# Antibody loops on the surface of Soj

A methionine closes a helix of the target, just before the chain turns into a loop, and both antibody chains approach it. The target is the sporulation initiation inhibitor protein Soj from Eubacteriales, possibly a single domain, and the binder is an antibody Fv. Every structure and outcome here is predicted by computation, not measured.

Target: MCKVIAIANQKGGVAKTTTTINLGAGLAKSGKKVVLVDADPQRHLTMGLGFPKNLKVTLKSMMENIIMGLEFDPKEAILHHEEGVDLIPSNKLLAGMDMSLFTVEDREKVLKEYLDLLKDEYDYILIDCMPSLGVIGHTITN

Starting design: VH: QVQLKQSGPGLVQPSQSLSITCTVSGFSYDDYGVHWVRQSPGKGLEWLGVIGEGGYTRYNTPFTSRLSINKDNSKSQVFFKMNSLQSNDTAIYYCARVDFGRGILFQYWGQGTLVTVSA VL: DILLTQSPVILSVSPGERVSFSCRASQSVSNALHWYQQRTNGSPRLLIKYTNQLESGIPSRFSGSGSGTDFTLSINSVESEDIADYYCQQVRKRPLTFGAGTKLELK

This is the structural model for those sequences.
Amino acid sequence: MCKVIAIANQKGGVAKTTTTINLGAGLAKSGKKVVLVDADPQRHLTMGLGFPKNLKVTLKSMMENIIMGLEFDPKEAILHHEEGVDLIPSNKLLAGMDMSLFTVEDREKVLKEYLDLLKDEYDYILIDCMPSLGVIGHTITN
Amino acid sequence: QVQLKQSGPGLVQPSQSLSITCTVSGFSYDDYGVHWVRQSPGKGLEWLGVIGEGGYTRYNTPFTSRLSINKDNSKSQVFFKMNSLQSNDTAIYYCARVDFGRGILFQYWGQGTLVTVSA
Amino acid sequence: DILLTQSPVILSVSPGERVSFSCRASQSVSNALHWYQQRTNGSPRLLIKYTNQLESGIPSRFSGSGSGTDFTLSINSVESEDIADYYCQQVRKRPLTFGAGTKLELK
């Protein structure tokens, strides 16, 4: 059964990003299939794993495909990291989503719908998120 | 500023194919979705389909067998092709841009391409 | 497919009058209903998004209201530049659909 865990921190992004990386790497070393999701437009997780900050195919791309009802490859955004975890990266364009047109529930439904397409591939999905996205799964706060 | 400019032939013989190019300008390399809509006296405004930034598509069911939408991101161009045109396909054809993060909004429209199919 | 029925087909009014356009959906579209203006020989122009949100650059005399299946576009005080066709569009479910339009003309 895939577990979805959202990691949020009220004091800023550095502690939550470190927690996400360490938990993910630990689970991967114990033999679990893990994908980390960078849902923060500041891209701390993406850059913290050593990936470029200007990636074109990202979480935003996947959420847009869900919104538009396209038939797409949900794994297209997945990057493989040498620590044995996978990453769905962020870019700065994620901040361009106009929250005034969506309820909190609508945004969470789009992300959940996307992540549901990946649940058969992974034991754990860890989401490094701003608090405004933090109700999709179990939330761990510092 | 965002502009969508359409090009393509305006007169089509029955059973021929229609090709329209929609060129999008005024963006950096932000991703975008492009929808196609036609307007005819008989059916009014009619949604035809969409292509997303990654090249994935969705077509309105009556058109799935004869519609193909493709793109070239390096040229900021979207290509609309519809086969086997008949007289009831006479319409003004539009491309329209969906702005990411604002849901499904046709905020930007091309100028339209009048397509006439001989009866 | 979700059918959008606009009424009336034609509105004839004098400058300065208030006018309302009706759009009824065959099933609920929640708030996912937009309004467009189309002048003669022009492309559609977005006026109102998501039922009641005024698009940037649209005069404040335009407003929208409603929910679910019953929607209204209003012009507080009609001006001569408002002569156009007006369309509603739902974006709740594919295929995306439009109403047949209401023509606004001045007496």
């Amino acid at each position: 059964m895939c577990k979805v865990i959202a990691i949020a921190n009220q004091k800023g992004g550095v502690a939550k990003t470190t927690t996400t990386i360490n938990l993910g790497a630990g689970l991967a070393k114990s033999g679990k299939k893990v994908v980390l999701v960078d849902a923060d437009p500041q891209r701390h997780l993406t850059m913290g794993l050593g990936f470029p900050k200007n990636l074109k195919v990202t979480l935003k791309s996947m959420m847009e495909n869900i919104i538009m009802g396209l038939e797409f490859d949900p794994k297209e955004a997945i990057l493989h990291h040498e620590e044995g975890v996978d990453l769905i990266p962020s870019n700065k364009l994620l901040a361009g989503m106009d929250m005034s047109l969506f309820t909190v529930e609508d945004r969470e439904k789009v992300l959940k719908e996307y992540l549901d397409l990946l649940k058969d591939e992974y034991d754990y999905i860890l989401i490094d998120c701003m608090p405004s996205l933090g109700v999709i799964g179990h939330t761990i706060t510092n | 500023q965002v502009q969508l400019k359409q090009s393509g032939p305006g007169l089509v013989q029955p059973s021929q194919s229609l090709s329209i190019t929609c060129t999008v300008s005024g963006f950096s390399y932000d991703d975008y979705g492009v929808h196609w809509v036609r307007q005819s006296p008989g059916k009014g405004l009619e949604w035809l389909g969409v292509i997303g930034e990654g090249g994935y598509t969705r077509y309105n069911t009556p058109f799935t067998s004869r519609l193909s939408i493709n793109k070239d991101n390096s040229k900021s161009q979207v290509f609309f092709k519809m086969n086997s045109l008949q007289s009831n396909d006479t319409a003004i054809y539009y491309c329209a841009r969906v702005d990411f993060g604002r849901g499904i909004l046709f905020q930007y429209w091309g100028q339209g391409t009048l397509v006439t199919v001989s009866a | 497919d979700i059918l959008l029925t606009q009424s009336p087909v034609i509105l004839s009014v004098s400058p300065g009058e208030r006018v309302s356009f009706s759009c009824r959906a065959s099933q609920s579209v929640s708030n996912a209903l937009h309004w467009y203006q189309q002048r003669t020989n022009g492309s559609p122009r977005l006026l109102i998004k998501y039922t009641n949100q005024l698009e940037s650059g649209i005069p404040s005399r335009f407003s929208g209201s409603g929910s679910g299946t019953d929607f209204t576009l209003s012009i507080n005080s009609v001006e001569s530049e408002d002569i156009a066709d007006y369309y509603c569009q739902q974006v709740r479910k594919r295929p995306l659909t439009f109403g047949a339009g209401t023509k606004l003309e001045l007496k």

Numbering runs sequentially along each chain. Each candidate is made from, and compared with, the best design so far.

## The heavy loops and target Gly69 to Glu76

Problem: Heavy Arg58 hydrogen-bonds to the backbone of target Gly69, heavy Gly33 grazes target Glu64 and Met68, and heavy Tyr29 has no steady contact. Should heavy Y29N/G33S/R58T go into affinity maturation?

Solution: No; predicted binding weakens, and no reliable pose emerges. Threonine may be too short to replace arginine's bond, but no mutation is tested separately.

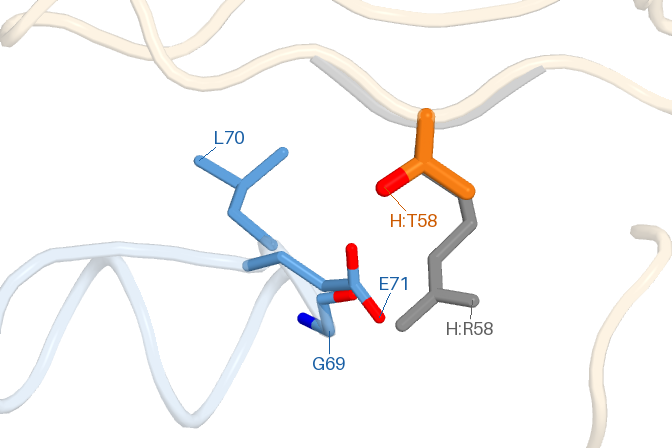
Heavy R58T, laid onto the earlier pose near target Gly69, Leu70 and Glu71, with the old side chain gray, the new one orange and the target blue. Each close-up shows one of several predicted models, with close polar atoms joined by dashes; the text follows the consensus of the predictions, so the two can differ.

Problem: Heavy Thr57 only brushes target Leu70 and Glu71. Does heavy T57S compromise recognition?

Solution: Yes, in the prediction, and the pose becomes uncertain. Such faint contacts do not explain this; threonine's branching may help shape CDR-H2.

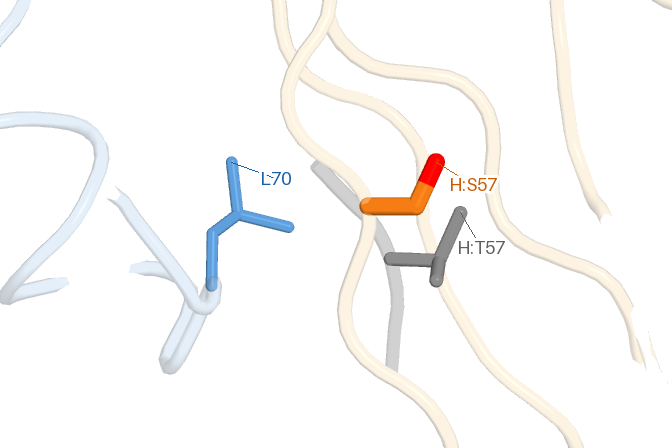
Heavy T57S beside target Leu70.

Problem: Heavy Tyr56 lies along target Leu70 to Asp73, hydrogen-bonding to Glu76 and the Asp73 backbone. Light Arg94 bonds to the target Met68 backbone and rests on Gly69, while heavy Gly33 makes scant contact. How does heavy G33E/Y56L with light R94L affect binding strength?

Solution: Predicted strength decreases, with no dependable pose. Leucine side chains cannot hydrogen-bond, and the new glutamate may repel target Glu64; either could contribute.

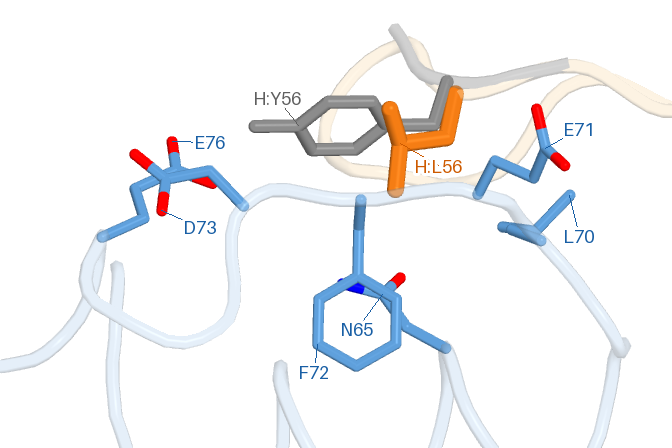
Heavy Y56L, laid onto the earlier pose near target Leu70 to Asp73 and Glu76.

## CDR-H3 and CDR-L3

Problem: Heavy Gly101 shares a backbone hydrogen bond with target Asp98, heavy Tyr32 grazes target Glu64, and heavy Tyr29 has no steady partner. Where does heavy Y29H/Y32H/G101E land relative to the best design so far?

Solution: Below it, without a settled pose. Glutamate may be unwelcome near acidic target Asp98 and Glu64, though the histidines could also be responsible.

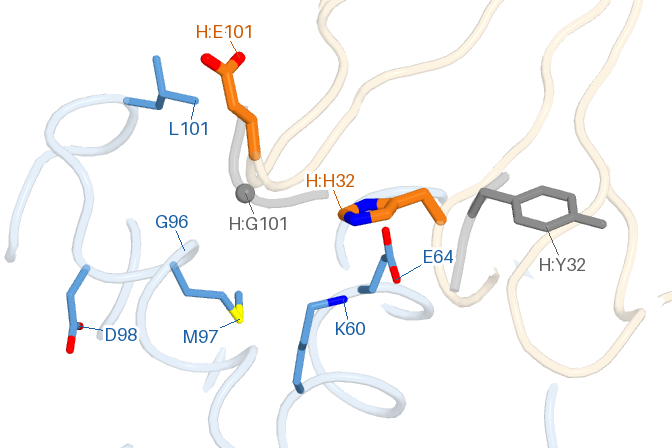
Heavy G101E and Y32H near target Lys60, Glu64 and Asp98.

Problem: Light Arg94 hydrogen-bonds to the target Met68 backbone and rests against Gly69. Does light R94H make the binder stick better?

Solution: Yes, predicted binding improves greatly, and the mutation is kept. Histidine makes the same contacts, so they do not explain the gain. A shorter, less flexible donor may hold the bond at lower cost.

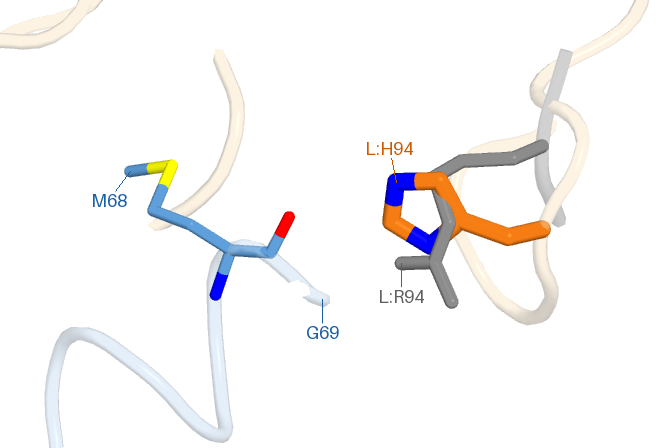
Light R94H beside target Met68 and Gly69.

Problem: Heavy Gly101 now bonds through its backbone to target Glu64 and Asp98, and heavy Arg102 skims target Asp98 and Leu101. Should heavy G101L/R102Q go forward?

Solution: No; it is predicted to undermine binding. Heavy Leu101 leans on target Gly96 but loses the backbone bonds, and heavy Gln102 finds no steady partner. In this pose, the new packing apparently fails to compensate.

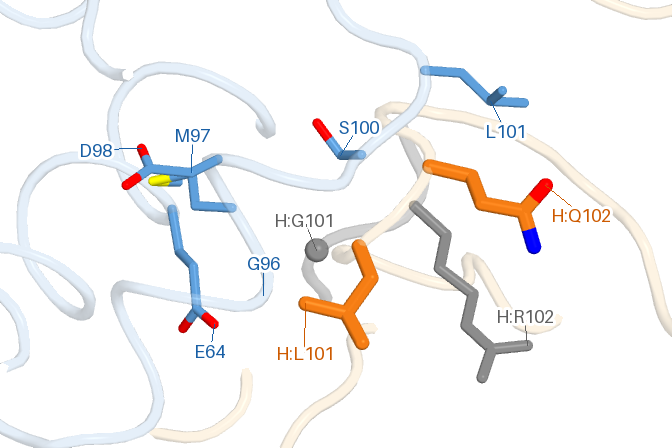
Heavy G101L and R102Q near target Glu64, Gly96 and Asp98.

## CDR-H2 and the helix bearing target Lys60

Problem: Heavy Gly54 has no steady contact, and heavy Arg102 still skims target Asp98 and Leu101. Does heavy G54L/R102Q compromise recognition?

Solution: No, predicted recognition improves, and both mutations stay. Heavy Leu54 meets target Val57, a plausible hydrophobic gain, while heavy Gln102 only grazes target Ser100. Heavy Glu53 replaces Asp31 as the salt-bridge partner of target Lys60, and heavy Tyr32 settles on target Glu64 and Met68. Heavy Arg58 loses a salt bridge to target Glu71.

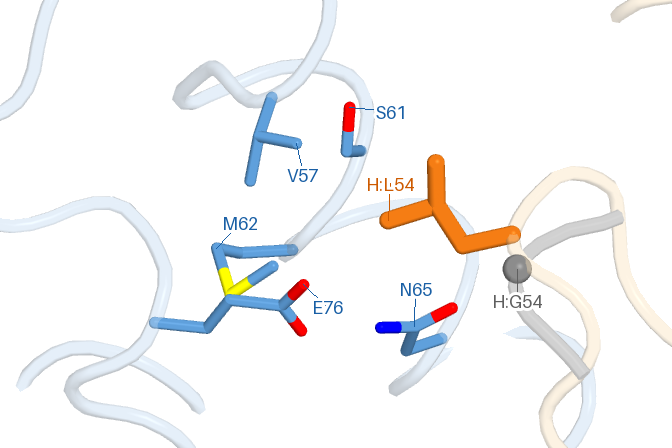
Heavy G54L near target Val57 and Ser61.

Problem: Heavy Tyr32 rests on target Glu64 and Met68, heavy Glu53 pairs with target Lys60 near Glu64, and heavy Ile104 covers target Ile67 and Met68. What does heavy Y32W/E53R/I104T do to binding strength?

Solution: Predicted strength falls sharply, leaving no trustworthy pose. Arginine would face a like charge in target Lys60, and threonine offers less hydrophobic surface, but their shares cannot be separated from tryptophan's.

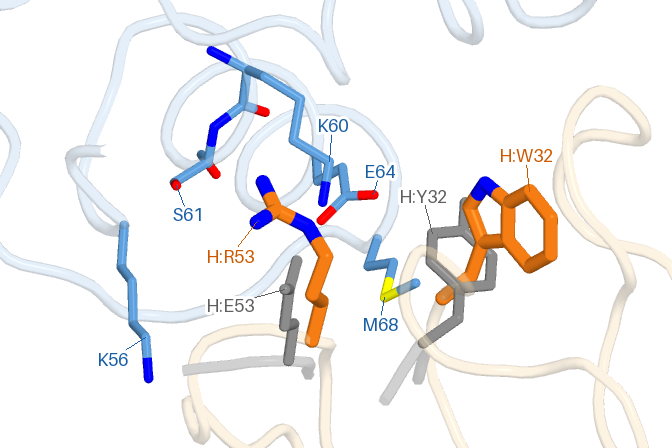
Heavy E53R and Y32W, laid onto the earlier pose near target Lys60, Glu64 and Met68.

Problem: Heavy Glu53 pairs with target Lys60. Heavy Tyr56 covers target Leu70 to Phe72 and bonds to Glu76, while heavy Thr57 brushes that loop. Where does heavy E53W/Y56R/T57S land?

Solution: Far below the best design so far, with no reliable pose. It removes an acidic partner and an aromatic ring, and repeats T57S, already unfavorable alone. Any of these may matter.

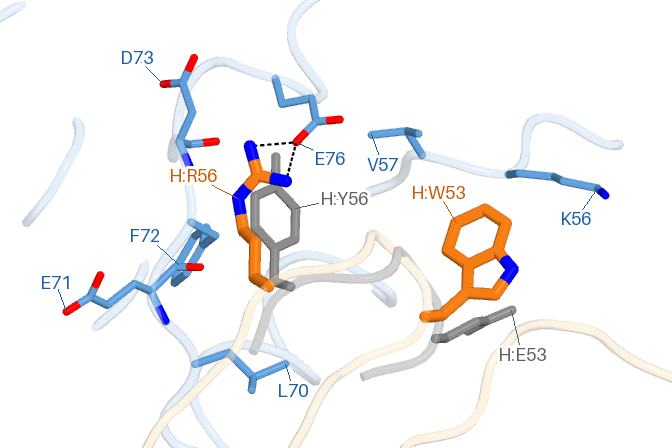
Heavy Y56R and E53W near target Lys56, Leu70, Phe72 and Glu76.

## The surface around target Met97 and Leu101

Problem: Heavy Tyr29 now rests on target Leu93, heavy Gly101 grazes target Ser100 and Leu101, and heavy Gln107 has no steady contact. Does heavy Y29L/G101L/Q107E make the binder stick better?

Solution: Yes, predicted binding improves, and all three are kept. The pose shifts: heavy Leu101 nestles against target Lys60, Leu94 and Met97, with a backbone bond to Asp98. Heavy Leu29 and Glu107 make no steady contact. Heavy Asp30 gains a salt bridge to target Lys56, while heavy Tyr32 loses its packing and light His94 its backbone bond. G101L appeared earlier in a weaker candidate, so its value probably depends on context.

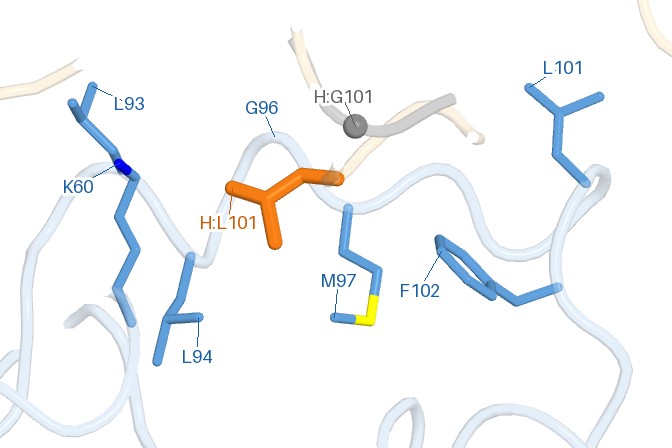
Heavy G101L near target Lys60, Leu94 and Met97.

Problem: Heavy His35 touches target Met68, heavy Leu101 sits against target Lys60, Leu94 and Met97, and light Tyr50 lies on target Leu101. Should heavy H35W/L101G with light Y50W go forward?

Solution: No; predicted binding suffers badly. Heavy Trp35 loses target Met68 and heavy Gly101 only skims the surface, although light Trp50 keeps target Leu101. Heavy Asp30 and Asp31 also lose contacts. Lost hydrophobic packing is a likely, though not isolated, cause.

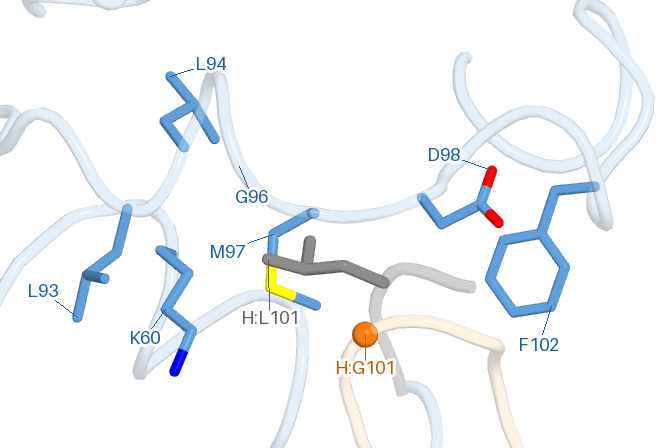
Heavy L101G near target Lys60, Leu94 and Met97.

Problem: Heavy Phe100 packs against target Lys60, Met63, Glu64 and Ile67, and light Tyr50 and Gln53 both touch target Leu101. Does heavy F100N with light Y50I/Q53Y compromise recognition?

Solution: No, predicted recognition improves, and all three stay. Heavy Asn100 hydrogen-bonds to target Glu64 and still touches Ile67. Light Ile50 reaches target Leu101 and Phe102, and light Tyr53 rests on target Leu101. Heavy Gly33, His35 and Glu53 give up some contacts. The combination plausibly matches a donor to the acid and nonpolar groups to the hydrophobic patch.

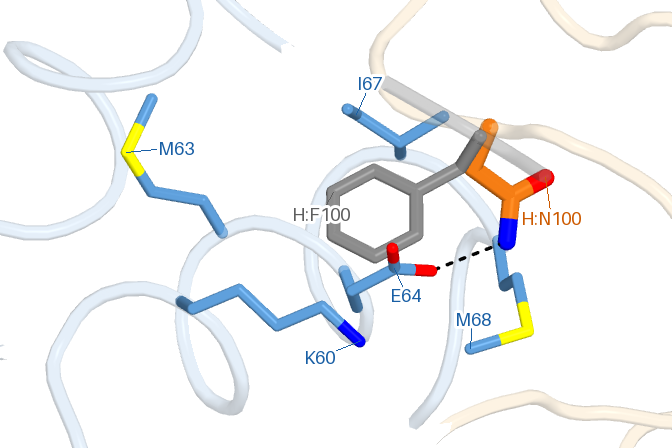
Heavy F100N near target Lys60, Glu64 and Ile67.

## The flanks at target Val57, Asp106 and Glu76

Problem: Heavy Leu54 rests on target Val57 and Ser61. How does heavy L54F affect binding strength?

Solution: Predicted strength drops steeply. Phenylalanine touches the same residues, but heavy Glu53 and Asn100 lose their hydrogen bonds to target Ser61 and Glu64, and heavy Asp30 stops packing on target Lys56. The larger ring probably displaces neighboring loops.

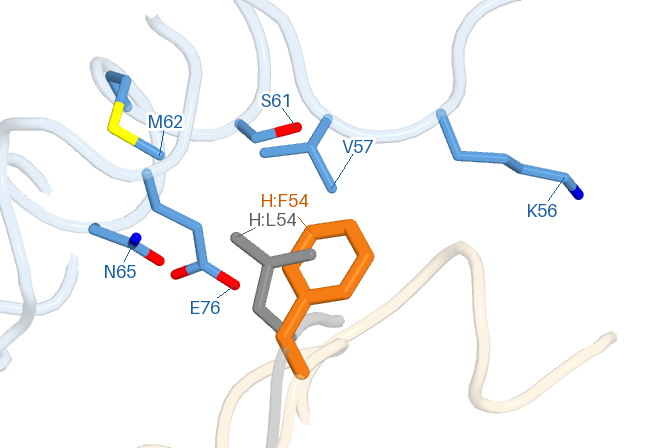
Heavy L54F near target Val57 and Ser61.

Problem: Light Arg92 forms a salt bridge with target Asp106, close to the like charge of target Lys109. Where does light R92K land?

Solution: About on par, so arginine stays. Lysine preserves the salt bridge, suggesting that either positive side chain serves.

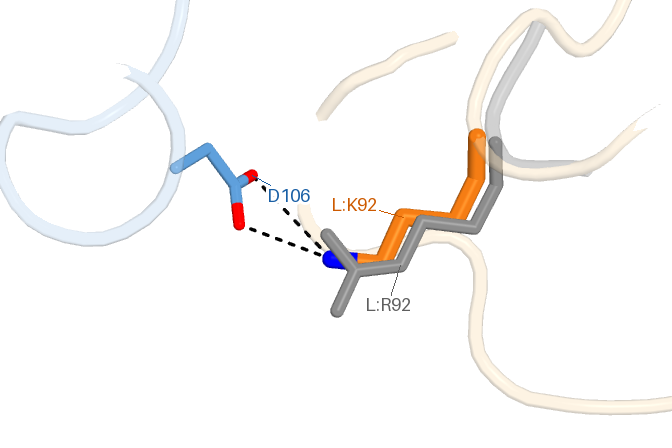
Light R92K beside target Asp106.

Problem: Heavy Gln102 touches target Met99 and bonds backbone to backbone with target Leu101, while light Arg92 pairs with target Asp106. Does heavy Q102M with light R92Y make the binder stick better?

Solution: No, predicted binding is much worse. Heavy Met102 reaches target Ile67, Met97, Phe102, Arg107 and Val110, but light Tyr92 has no steady partner, and heavy Asn100 and Leu101 lose hydrogen bonds. The added packing apparently cannot offset the lost polar contacts.

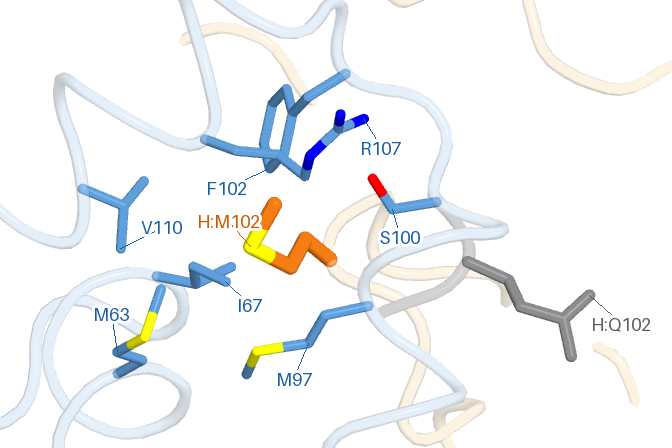
Heavy Q102M near target Ile67, Met97 and Phe102, with the old binder laid onto the new pose.

Problem: Heavy Tyr56 covers target Leu70 and Phe72 and bonds to Glu76. Heavy Thr57 brushes target Leu70, and heavy Asn100 bonds to target Glu64 and touches Ile67. Should heavy Y56F/T57R/N100Y go forward?

Solution: No; predicted binding is far weaker. Heavy Phe56 still covers the loop, heavy Arg57 only brushes it, and heavy Tyr100 rests on target Glu64 and Met68. The hydrogen bonds to both target glutamates disappear, which may explain the decline.

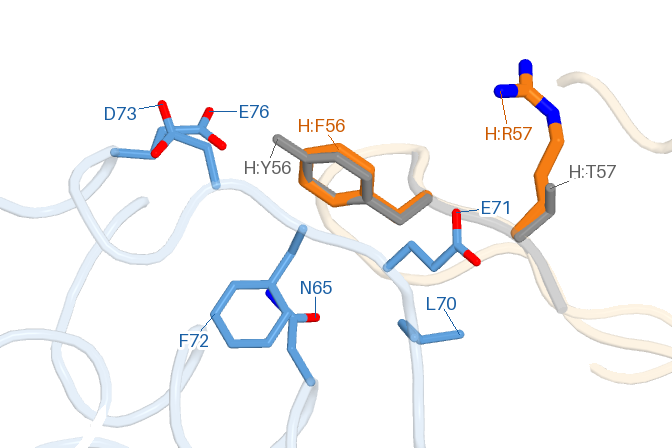
Heavy Y56F and T57R near target Leu70, Phe72 and Glu76.

## What this target wants

The best design carries heavy Y29L/G54L/F100N/G101L/R102Q/Q107E and light Y50I/Q53Y/R94H. It is predicted to bind far better than the start, with a confidently modelled interface.

Final design: VH: QVQLKQSGPGLVQPSQSLSITCTVSGFSLDDYGVHWVRQSPGKGLEWLGVIGELGYTRYNTPFTSRLSINKDNSKSQVFFKMNSLQSNDTAIYYCARVDNLQGILFEYWGQGTLVTVSA VL: DILLTQSPVILSVSPGERVSFSCRASQSVSNALHWYQQRTNGSPRLLIKITNYLESGIPSRFSGSGSGTDFTLSINSVESEDIADYYCQQVRKHPLTFGAGTKLELK

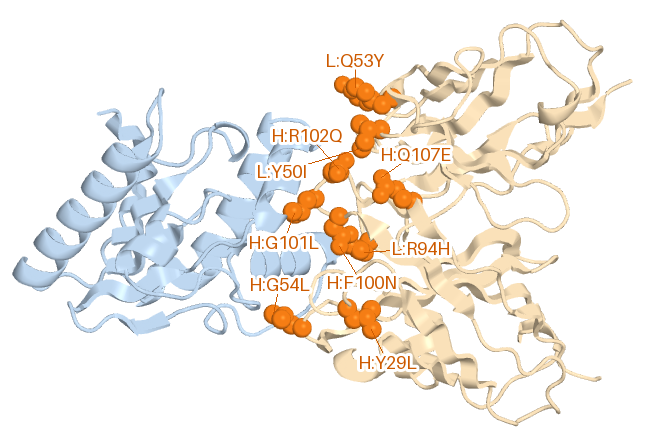
The final complex, with the target pale blue, the binder pale orange and side chains that differ from the start as orange spheres.

The predictions favor moderately sized hydrophobic side chains: heavy Leu54 on target Val57, heavy Leu101 on target Met97, and heavy Ile104 and light Ile50 around target Phe102, with light Tyr53 on target Leu101.

They also favor specific polar partners. Acidic heavy Asp30 and Glu53 face target Lys56 and Lys60, heavy Asn100 and Tyr56 donate hydrogen bonds to target Glu64 and Glu76, and arginine or lysine at light 92 meets target Asp106. Light His94 and heavy Arg58 engage the target backbone from Ile67 to Gly69.

Single mutations give the firmest guidance: prefer histidine to arginine at light 94, and avoid phenylalanine at heavy 54 and serine at heavy 57. Combined mutations suggest, less certainly, keeping the acid at heavy 53 and not trading hydrogen bonds or salt bridges for extra bulk.